A tryptophan sits at the heart of this site, on a helix of a CRISPR-associated protein from Euryarchaeota. Around it lie neighbouring helices and a loop rich in proline and methionine, and against this surface we have a 65-residue minibinder. All the structures and binding outcomes we discuss are computational estimates, and none has been measured.

Here is the target: MIDPVTPASGDAYIALLGRSTWALVNAYHAVLHQKGLRPERVIIVTEEPYAQEASIAAEAVGTVSEGYGFTPAIGTEILPEADFVRAGQTIRSLAGDLIRQGFDVAIDITSGRKVTVAGALIAVSVAGLDIRHIYYLAMKNTDDVAKPYMMIPHQIQQIRDIMEDAGARG

And here is the starting binder: QFYFYLDDDVSDEMKKKVFKIALLIYLFEKKSGSGTAKDLEILIASMEILAQNNEELKKEFNKYF

Computed backbone of the complex, before any changes:
Amino acid sequence: MIDPVTPASGDAYIALLGRSTWALVNAYHAVLHQKGLRPERVIIVTEEPYAQEASIAAEAVGTVSEGYGFTPAIGTEILPEADFVRAGQTIRSLAGDLIRQGFDVAIDITSGRKVTVAGALIAVSVAGLDIRHIYYLAMKNTDDVAKPYMMIPHQIQQIRDIMEDAGARG
Amino acid sequence: QFYFYLDDDVSDEMKKKVFKIALLIYLFEKKSGSGTAKDLEILIASMEILAQNNEELKKEFNKYF
Repeated sequence: MIDPVTPASGDAYIALLGRSTWALVNAYHAVLHQKGLRPERVIIVTEEPYAQEASIAAEAVGTVSEGYGFTPAIGTEILPEADFVRAGQTIRSLAGDLIRQGFDVAIDITSGRKVTVAGALIAVSVAGLDIRHIYYLAMKNTDDVAKPYMMIPHQIQQIRDIMEDAGARG
Repeated sequence: QFYFYLDDDVSDEMKKKVFKIALLIYLFEKKSGSGTAKDLEILIASMEILAQNNEELKKEFNKYF
């Protein structure tokens, strides 16, 4: 018999993955570096055609995390391709479960396809879930996006937290 | 210029980890055909320059090239 799990008090990071592995890994690195987050859990959510990219992204996330002195538990969730409703249902359930476990939840939308991002954000909003952070790495030009975060000039990339921005305007 | 843009306090160990990630992604995208030729050429050229100036990175680079 498994004992009840002690409520968590750390951060969980849900990263949406579409076509760009670099976008996911660079946003994650920027969050660790500029926002100081050290997630205990990372869940990469992708669509069936990108399952191999998710595996590479998970390895890269783990390696970046080790560089900051910690090791998250990393999982992958795979959605049917282009299924807006299923994406919303899945992300709402993942975030809700993590919140019930006591995590502060961050969602990284940088690499997410528009359908997945829209589905996720609508679903968590309608459910009234208290999402702590919504991260997006903004790039001023596209010529420098396919290389490591540390090799991209700071002046052309900006890590944004939509929840912080929305609250400040309030 | 192809160099690390973070501050001067970035450890050699962190540089090596980032270098390994870049190699991992490069090899995957080249094998799968998913990166553009221009992006892949720029990335690998940047990594060659970094490897020429750092023996630990050079050892890592030479495992694959």

At the outset, the binder's first helix lies along the target's helices, with Ile25 against that tryptophan, Trp22. Its N-terminal loop and second helix meet the target's loop, between Ala146 and Pro153. Each round makes one replacement in the running best, which to begin with is this starting design.

## Round 1: Asp39Val

With Asp39Val, predicted affinity is much lower. Asp39, on the binder's second helix, rests against the target's Ala146. The valine variant cannot be placed on the target with confidence, so we have no new contacts to read. Perhaps this spot prefers a polar group, or the helix suffers from valine's branching close to the backbone.

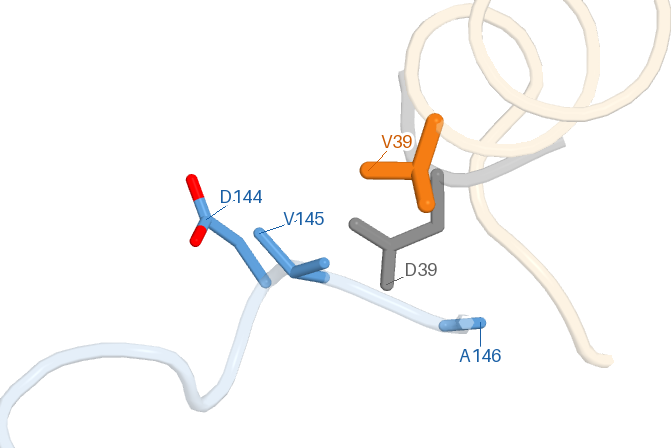
Asp39Val beside the target's Asp144, Val145 and Ala146, with the old side chain gray, the new one orange and target residues blue. Here and below, any dashes link polar atoms that lie close in one sampled model; some don't hold up in repeat predictions, and the text doesn't count them.

## Round 2: Val18Lys

Val18Lys is predicted to bind far more weakly. From the first helix, Val18 presses on the target's Pro148 and Met150, and with lysine no reliable bound arrangement emerges. A long, charged side chain is probably a poor match for a close-fitting nonpolar spot. We stay with the starting design.

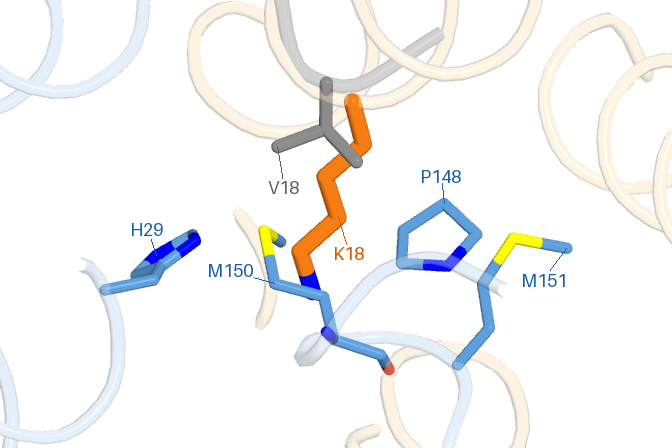
Val18Lys, laid onto the earlier design's pose, near the target's His29, Pro148, Met150 and Met151.

## Round 3: Ala22Ser

Next comes Ala22Ser, and predicted affinity increases sharply. The binder's Ala22 lies against the target's Pro148, whereas serine only grazes Pro148 and Trp22.

The larger changes are elsewhere. The backbone of the binder's Tyr3 gains a hydrogen bond to the target's Lys147, Phe4 settles against that same lysine, and Ile21 reaches the target's Trp22. Meanwhile, the target's Met150 loses its contact with Phe4 and its backbone hydrogen bond with Tyr5, and the binder's Leu6 leaves Tyr149. The benefit may come from this reseating, since serine's own contacts hardly explain it. This becomes the running best.

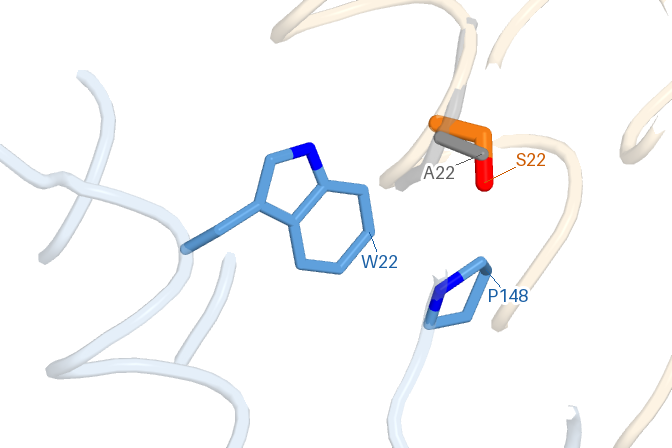
Ala22Ser next to the target's Trp22 and Pro148.

## Round 4: Glu29Gln

For Glu29Gln, predicted affinity is higher. This first-helix position makes no lasting contact with the target before or after, so the contacts offer no explanation. Removing a negative charge might help at a distance, given the target's acidic Glu53 and Glu59, but that is conjecture. We carry Gln29 forward along with Ser22.

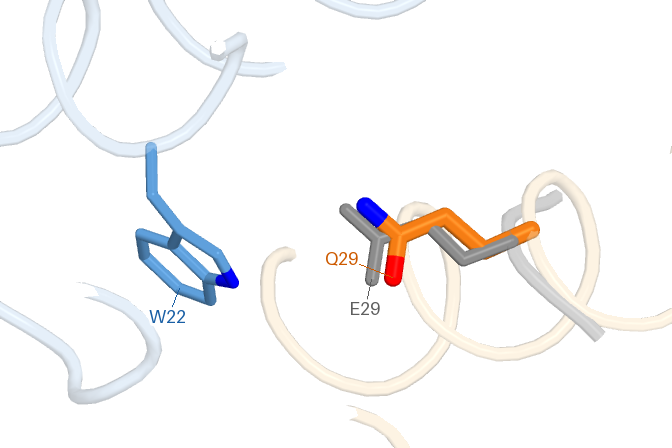
Glu29Gln, shown with the target's Trp22.

## Round 5: Asp7Gln

Asp7Gln leaves predicted affinity essentially unchanged. Asp7, in the binder's N-terminal loop, has no stable partner on the target. Glutamine hydrogen-bonds to the backbone of the target's Tyr149 and Ile152, touches Tyr149, Met150 and His154, and pairs its own backbone with that of Met150. The binder's Tyr5, however, loses contact with Met151.

New hydrogen bonds may do little more than replace bonds to water, so a busier interface need not be a better one. We keep Asp7.

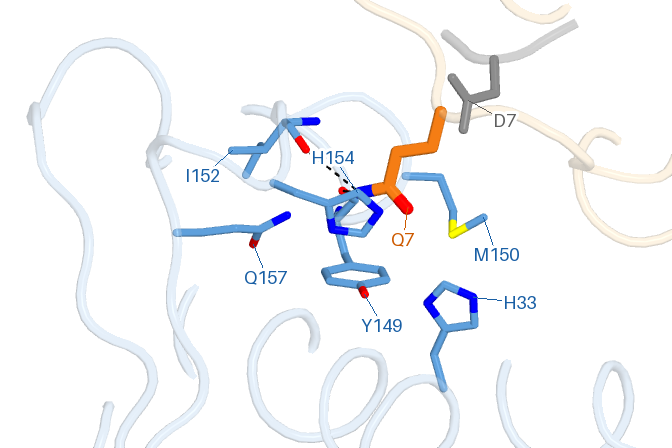
Asp7Gln among the target's Tyr149, Met150, Ile152 and His154.

## Round 6: Asp39Trp

Asp39Trp lowers predicted affinity. Where aspartate touches only the target's Ala146, the large ring covers Val145 as well, yet the extra coverage brings no benefit. Since valine also fares poorly here, the loss of polarity looks a likelier cause than size alone. Asp39 stays.

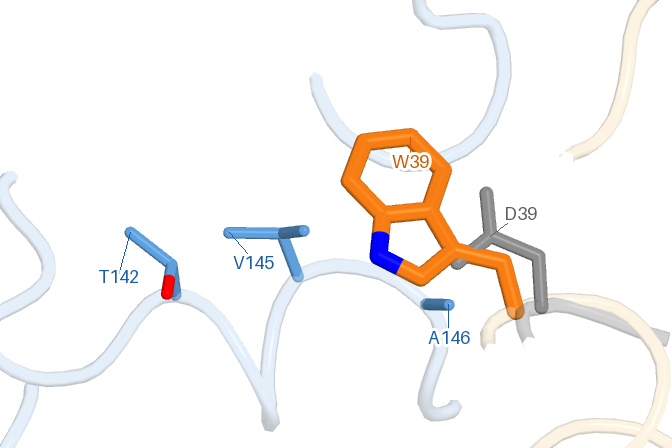
Asp39Trp near the target's Thr142, Val145 and Ala146.

## Round 7: Tyr5Lys

With Tyr5Lys, predicted affinity decreases steeply. Tyr5, in the binder's N-terminal loop, lies across the target's Met151, Ile152 and Pro153, while lysine merely brushes Met150 and Met151. The binder's Leu6 picks up Met151 and Asp7 forms a backbone hydrogen bond with Met150, but apparently neither makes up the loss. A flat aromatic ring seems to cover this nonpolar stretch in a way that a flexible, charged chain cannot, and we retain the tyrosine.

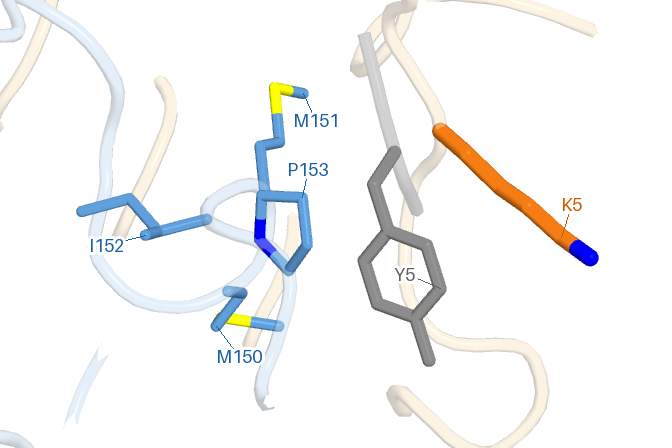
Tyr5Lys along the target's Met150, Met151, Ile152 and Pro153.

## Round 8: Ile49Met

Ile49Met is predicted to bind about as tightly as the running best. Both side chains reach from the second helix to the target's Met151, and elsewhere the binder's Asp7 gains a hydrogen bond to His154. Either hydrophobic shape seems to serve, so Ile49 remains.

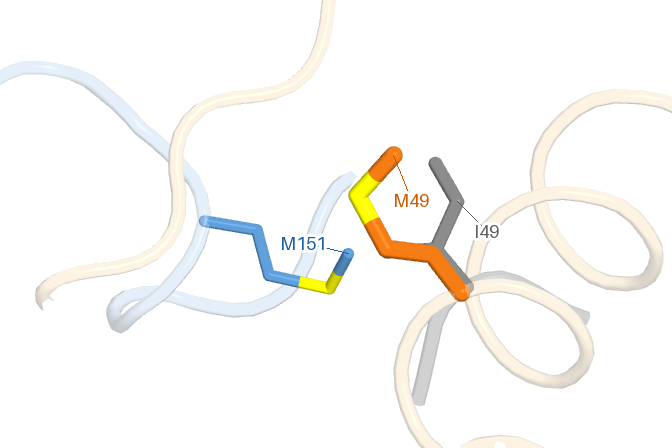
Ile49Met against the target's Met151.

## Round 9: Phe28Arg

After Phe28Arg, predicted affinity is about the same. Phe28, on the first helix, rests on the target's Gln52, Glu53 and Ile56. Arginine keeps those contacts, adding a hydrogen bond to Gln52 and a salt bridge with Glu53. Further off, the binder's Leu6 and Asp7 engage Met150.

This patch is partly polar and partly nonpolar, so arginine's charge pairing may roughly balance the loss of the ring. We keep Phe28.

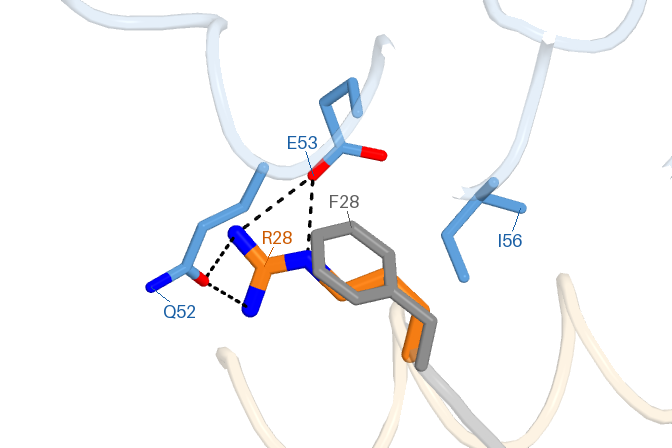
Phe28Arg facing the target's Gln52, Glu53 and Ile56.

## Round 10: Ile42Val

Ile42Val makes no appreciable difference to predicted affinity. Ile42, on the second helix, contacts the target's Ala146, and valine touches both Ala146 and Lys147. Isoleucine's extra carbon appears dispensable here, but removing it earns nothing, and the running best stands.

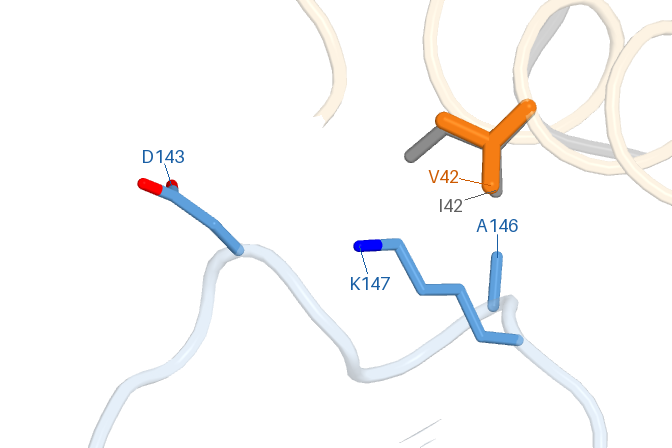
Ile42Val beside the target's Asp143, Ala146 and Lys147.

## Round 11: Ile21Val

The Ile21Val variant is predicted to bind more tightly. The binder's Ile21, on the first helix, sits among the target's Trp22, Ala60, Thr63 and Val64. Valine gives up Val64 but holds the others, and the binder's Leu24 now reaches Ala60.

This is the same trim as in the previous round, in different surroundings. Here a shorter side chain plausibly lets the helices nestle closer. Val21 joins Ser22 and Gln29 in the running best.

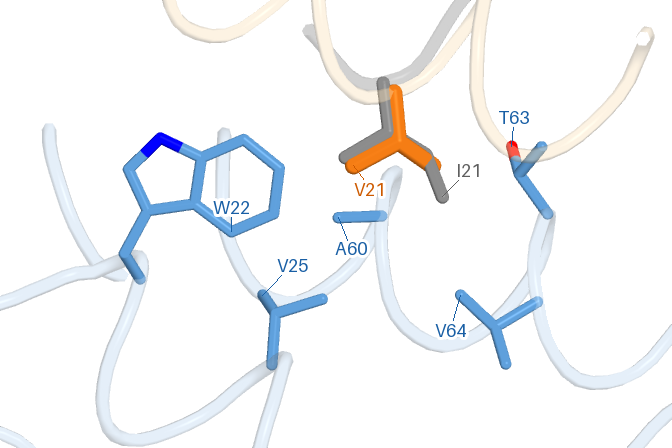
Ile21Val among the target's Trp22, Ala60, Thr63 and Val64.

## Round 12: Ser46Met

Predicted affinity decreases with Ser46Met. Ser46, on the second helix, tucks against the target's Pro148 and Met151, and methionine trades Pro148 for Lys147. The binder's Phe4 loses both Lys147 and Met151, while Ile42 comes off Ala146. The longer side chain seems to displace its neighbours from the target's loop, so we keep serine.

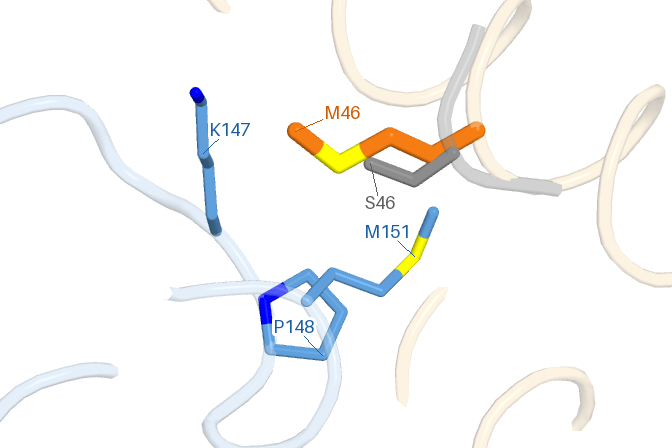
Ser46Met near the target's Lys147, Pro148 and Met151.

## Round 13: Val18Tyr

For Val18Tyr, predicted affinity is far lower. In the running best, Val18 touches just the target's Pro148. Tyrosine also reaches Trp22, His29, Val64 and Met150, and hydrogen-bonds to His29. The binder's Leu6 gains Met150, but Leu24 loses Ala60.

The ring may be wedging the first helix out of its preferred seat. Taken with the lysine result, this suggests limited room, and Val18 stays.

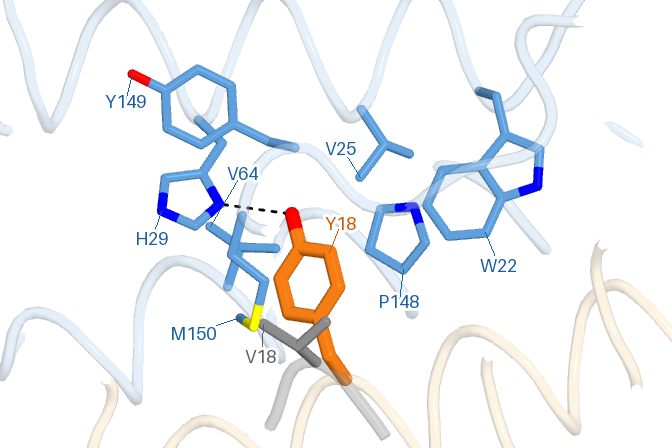
Val18Tyr surrounded by the target's Trp22, His29, Val64, Pro148 and Met150.

## Round 14: Asp39Gln

Asp39Gln holds predicted affinity roughly level. Glutamine rests on the target's Ala146 just as aspartate does, and the binder's Ser22 now makes contact with the target's Trp22. Set beside valine and tryptophan, this suggests that the position wants polarity but does not require a negative charge. We continue with Asp39.

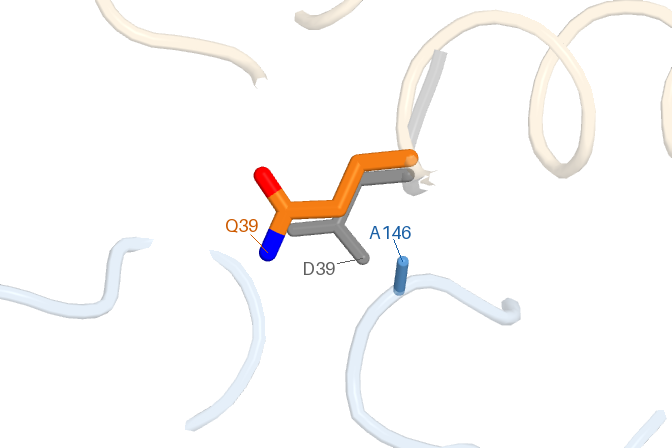
Asp39Gln against the target's Ala146.

## Round 15: Ser46Ala

With Ser46Ala, predicted affinity scarcely moves. Alanine keeps serine's contacts with the target's Pro148 and Met151, although the binder's Tyr5 slips off Met151 and Ile42 off Lys147. The hydroxyl appears to be optional as long as the side chain stays small. The running best is unchanged.

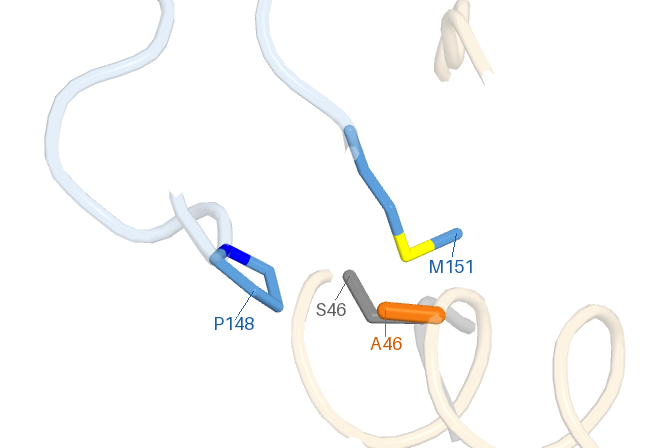
Ser46Ala beside the target's Pro148 and Met151.

## Round 16: Ser46Leu

Ser46Leu is predicted to bind more weakly. Leucine retains the target's Pro148 and Met151 and adds Lys147. But that lysine loses its hydrogen bond with the binder's Tyr3 and its contact with Phe4, and Ile42 again leaves Ala146. As with methionine, added bulk seems to come at the neighbours' expense, so Ser46 remains.

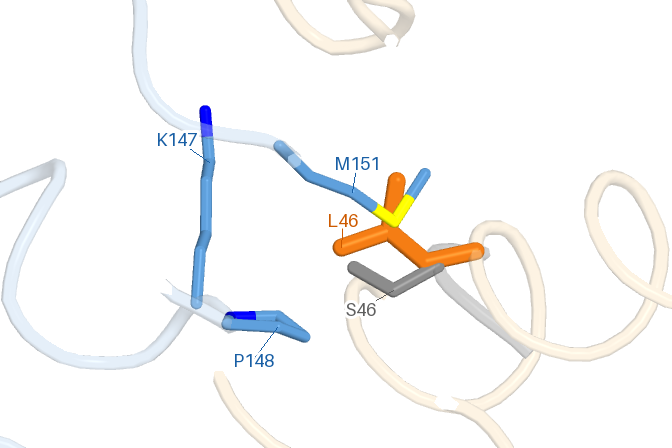
Ser46Leu near the target's Lys147, Pro148 and Met151.

## What this target asks of a binder

The best design overall carries Ile21Val + Ala22Ser + Glu29Gln. Its predicted affinity is much higher than that of the starting design, and its interface is modelled with confidence.

Its sequence is: QFYFYLDDDVSDEMKKKVFKVSLLIYLFQKKSGSGTAKDLEILIASMEILAQNNEELKKEFNKYF

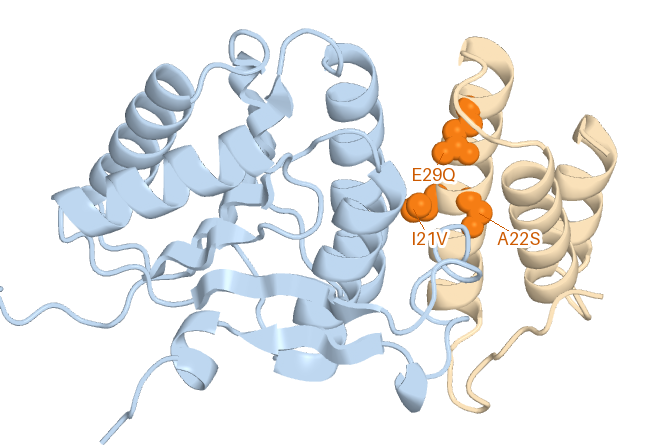
The whole final complex, with the target pale blue, the binder pale orange and the side chains that differ from the start as orange spheres.

In this model, the binder's Val21, Leu24, Ile25 and Phe28 form a nonpolar face against the target's helices, with Val21, Ile25 and the second helix's Leu43 meeting Trp22. The binder's Lys17 and Lys38 form salt bridges with the target's Glu66 and Asp143. The target's loop is held on one side by Tyr3, Phe4 and Tyr5, and on the other by Ile42, Ser46, Ile49 and Leu50. Several of these positions are never varied, so their importance is inferred from structure alone.

The predictions favor a compact binder face: valine at 18 and 21, serine at 22, and serine or alanine at 46. They also favor the aromatic ring at 5, neutral glutamine over glutamate at 29, and a polar residue at 39. There is latitude at 7, at 28, where arginine matches phenylalanine, and at 42 and 49, where a similar hydrophobic residue serves.

They argue against lysine at 5 or 18, bulk at 18 or 46, and hydrophobic residues at 39. On this target, the predictions favor side chains that leave their neighbours well seated over those that simply add contacts.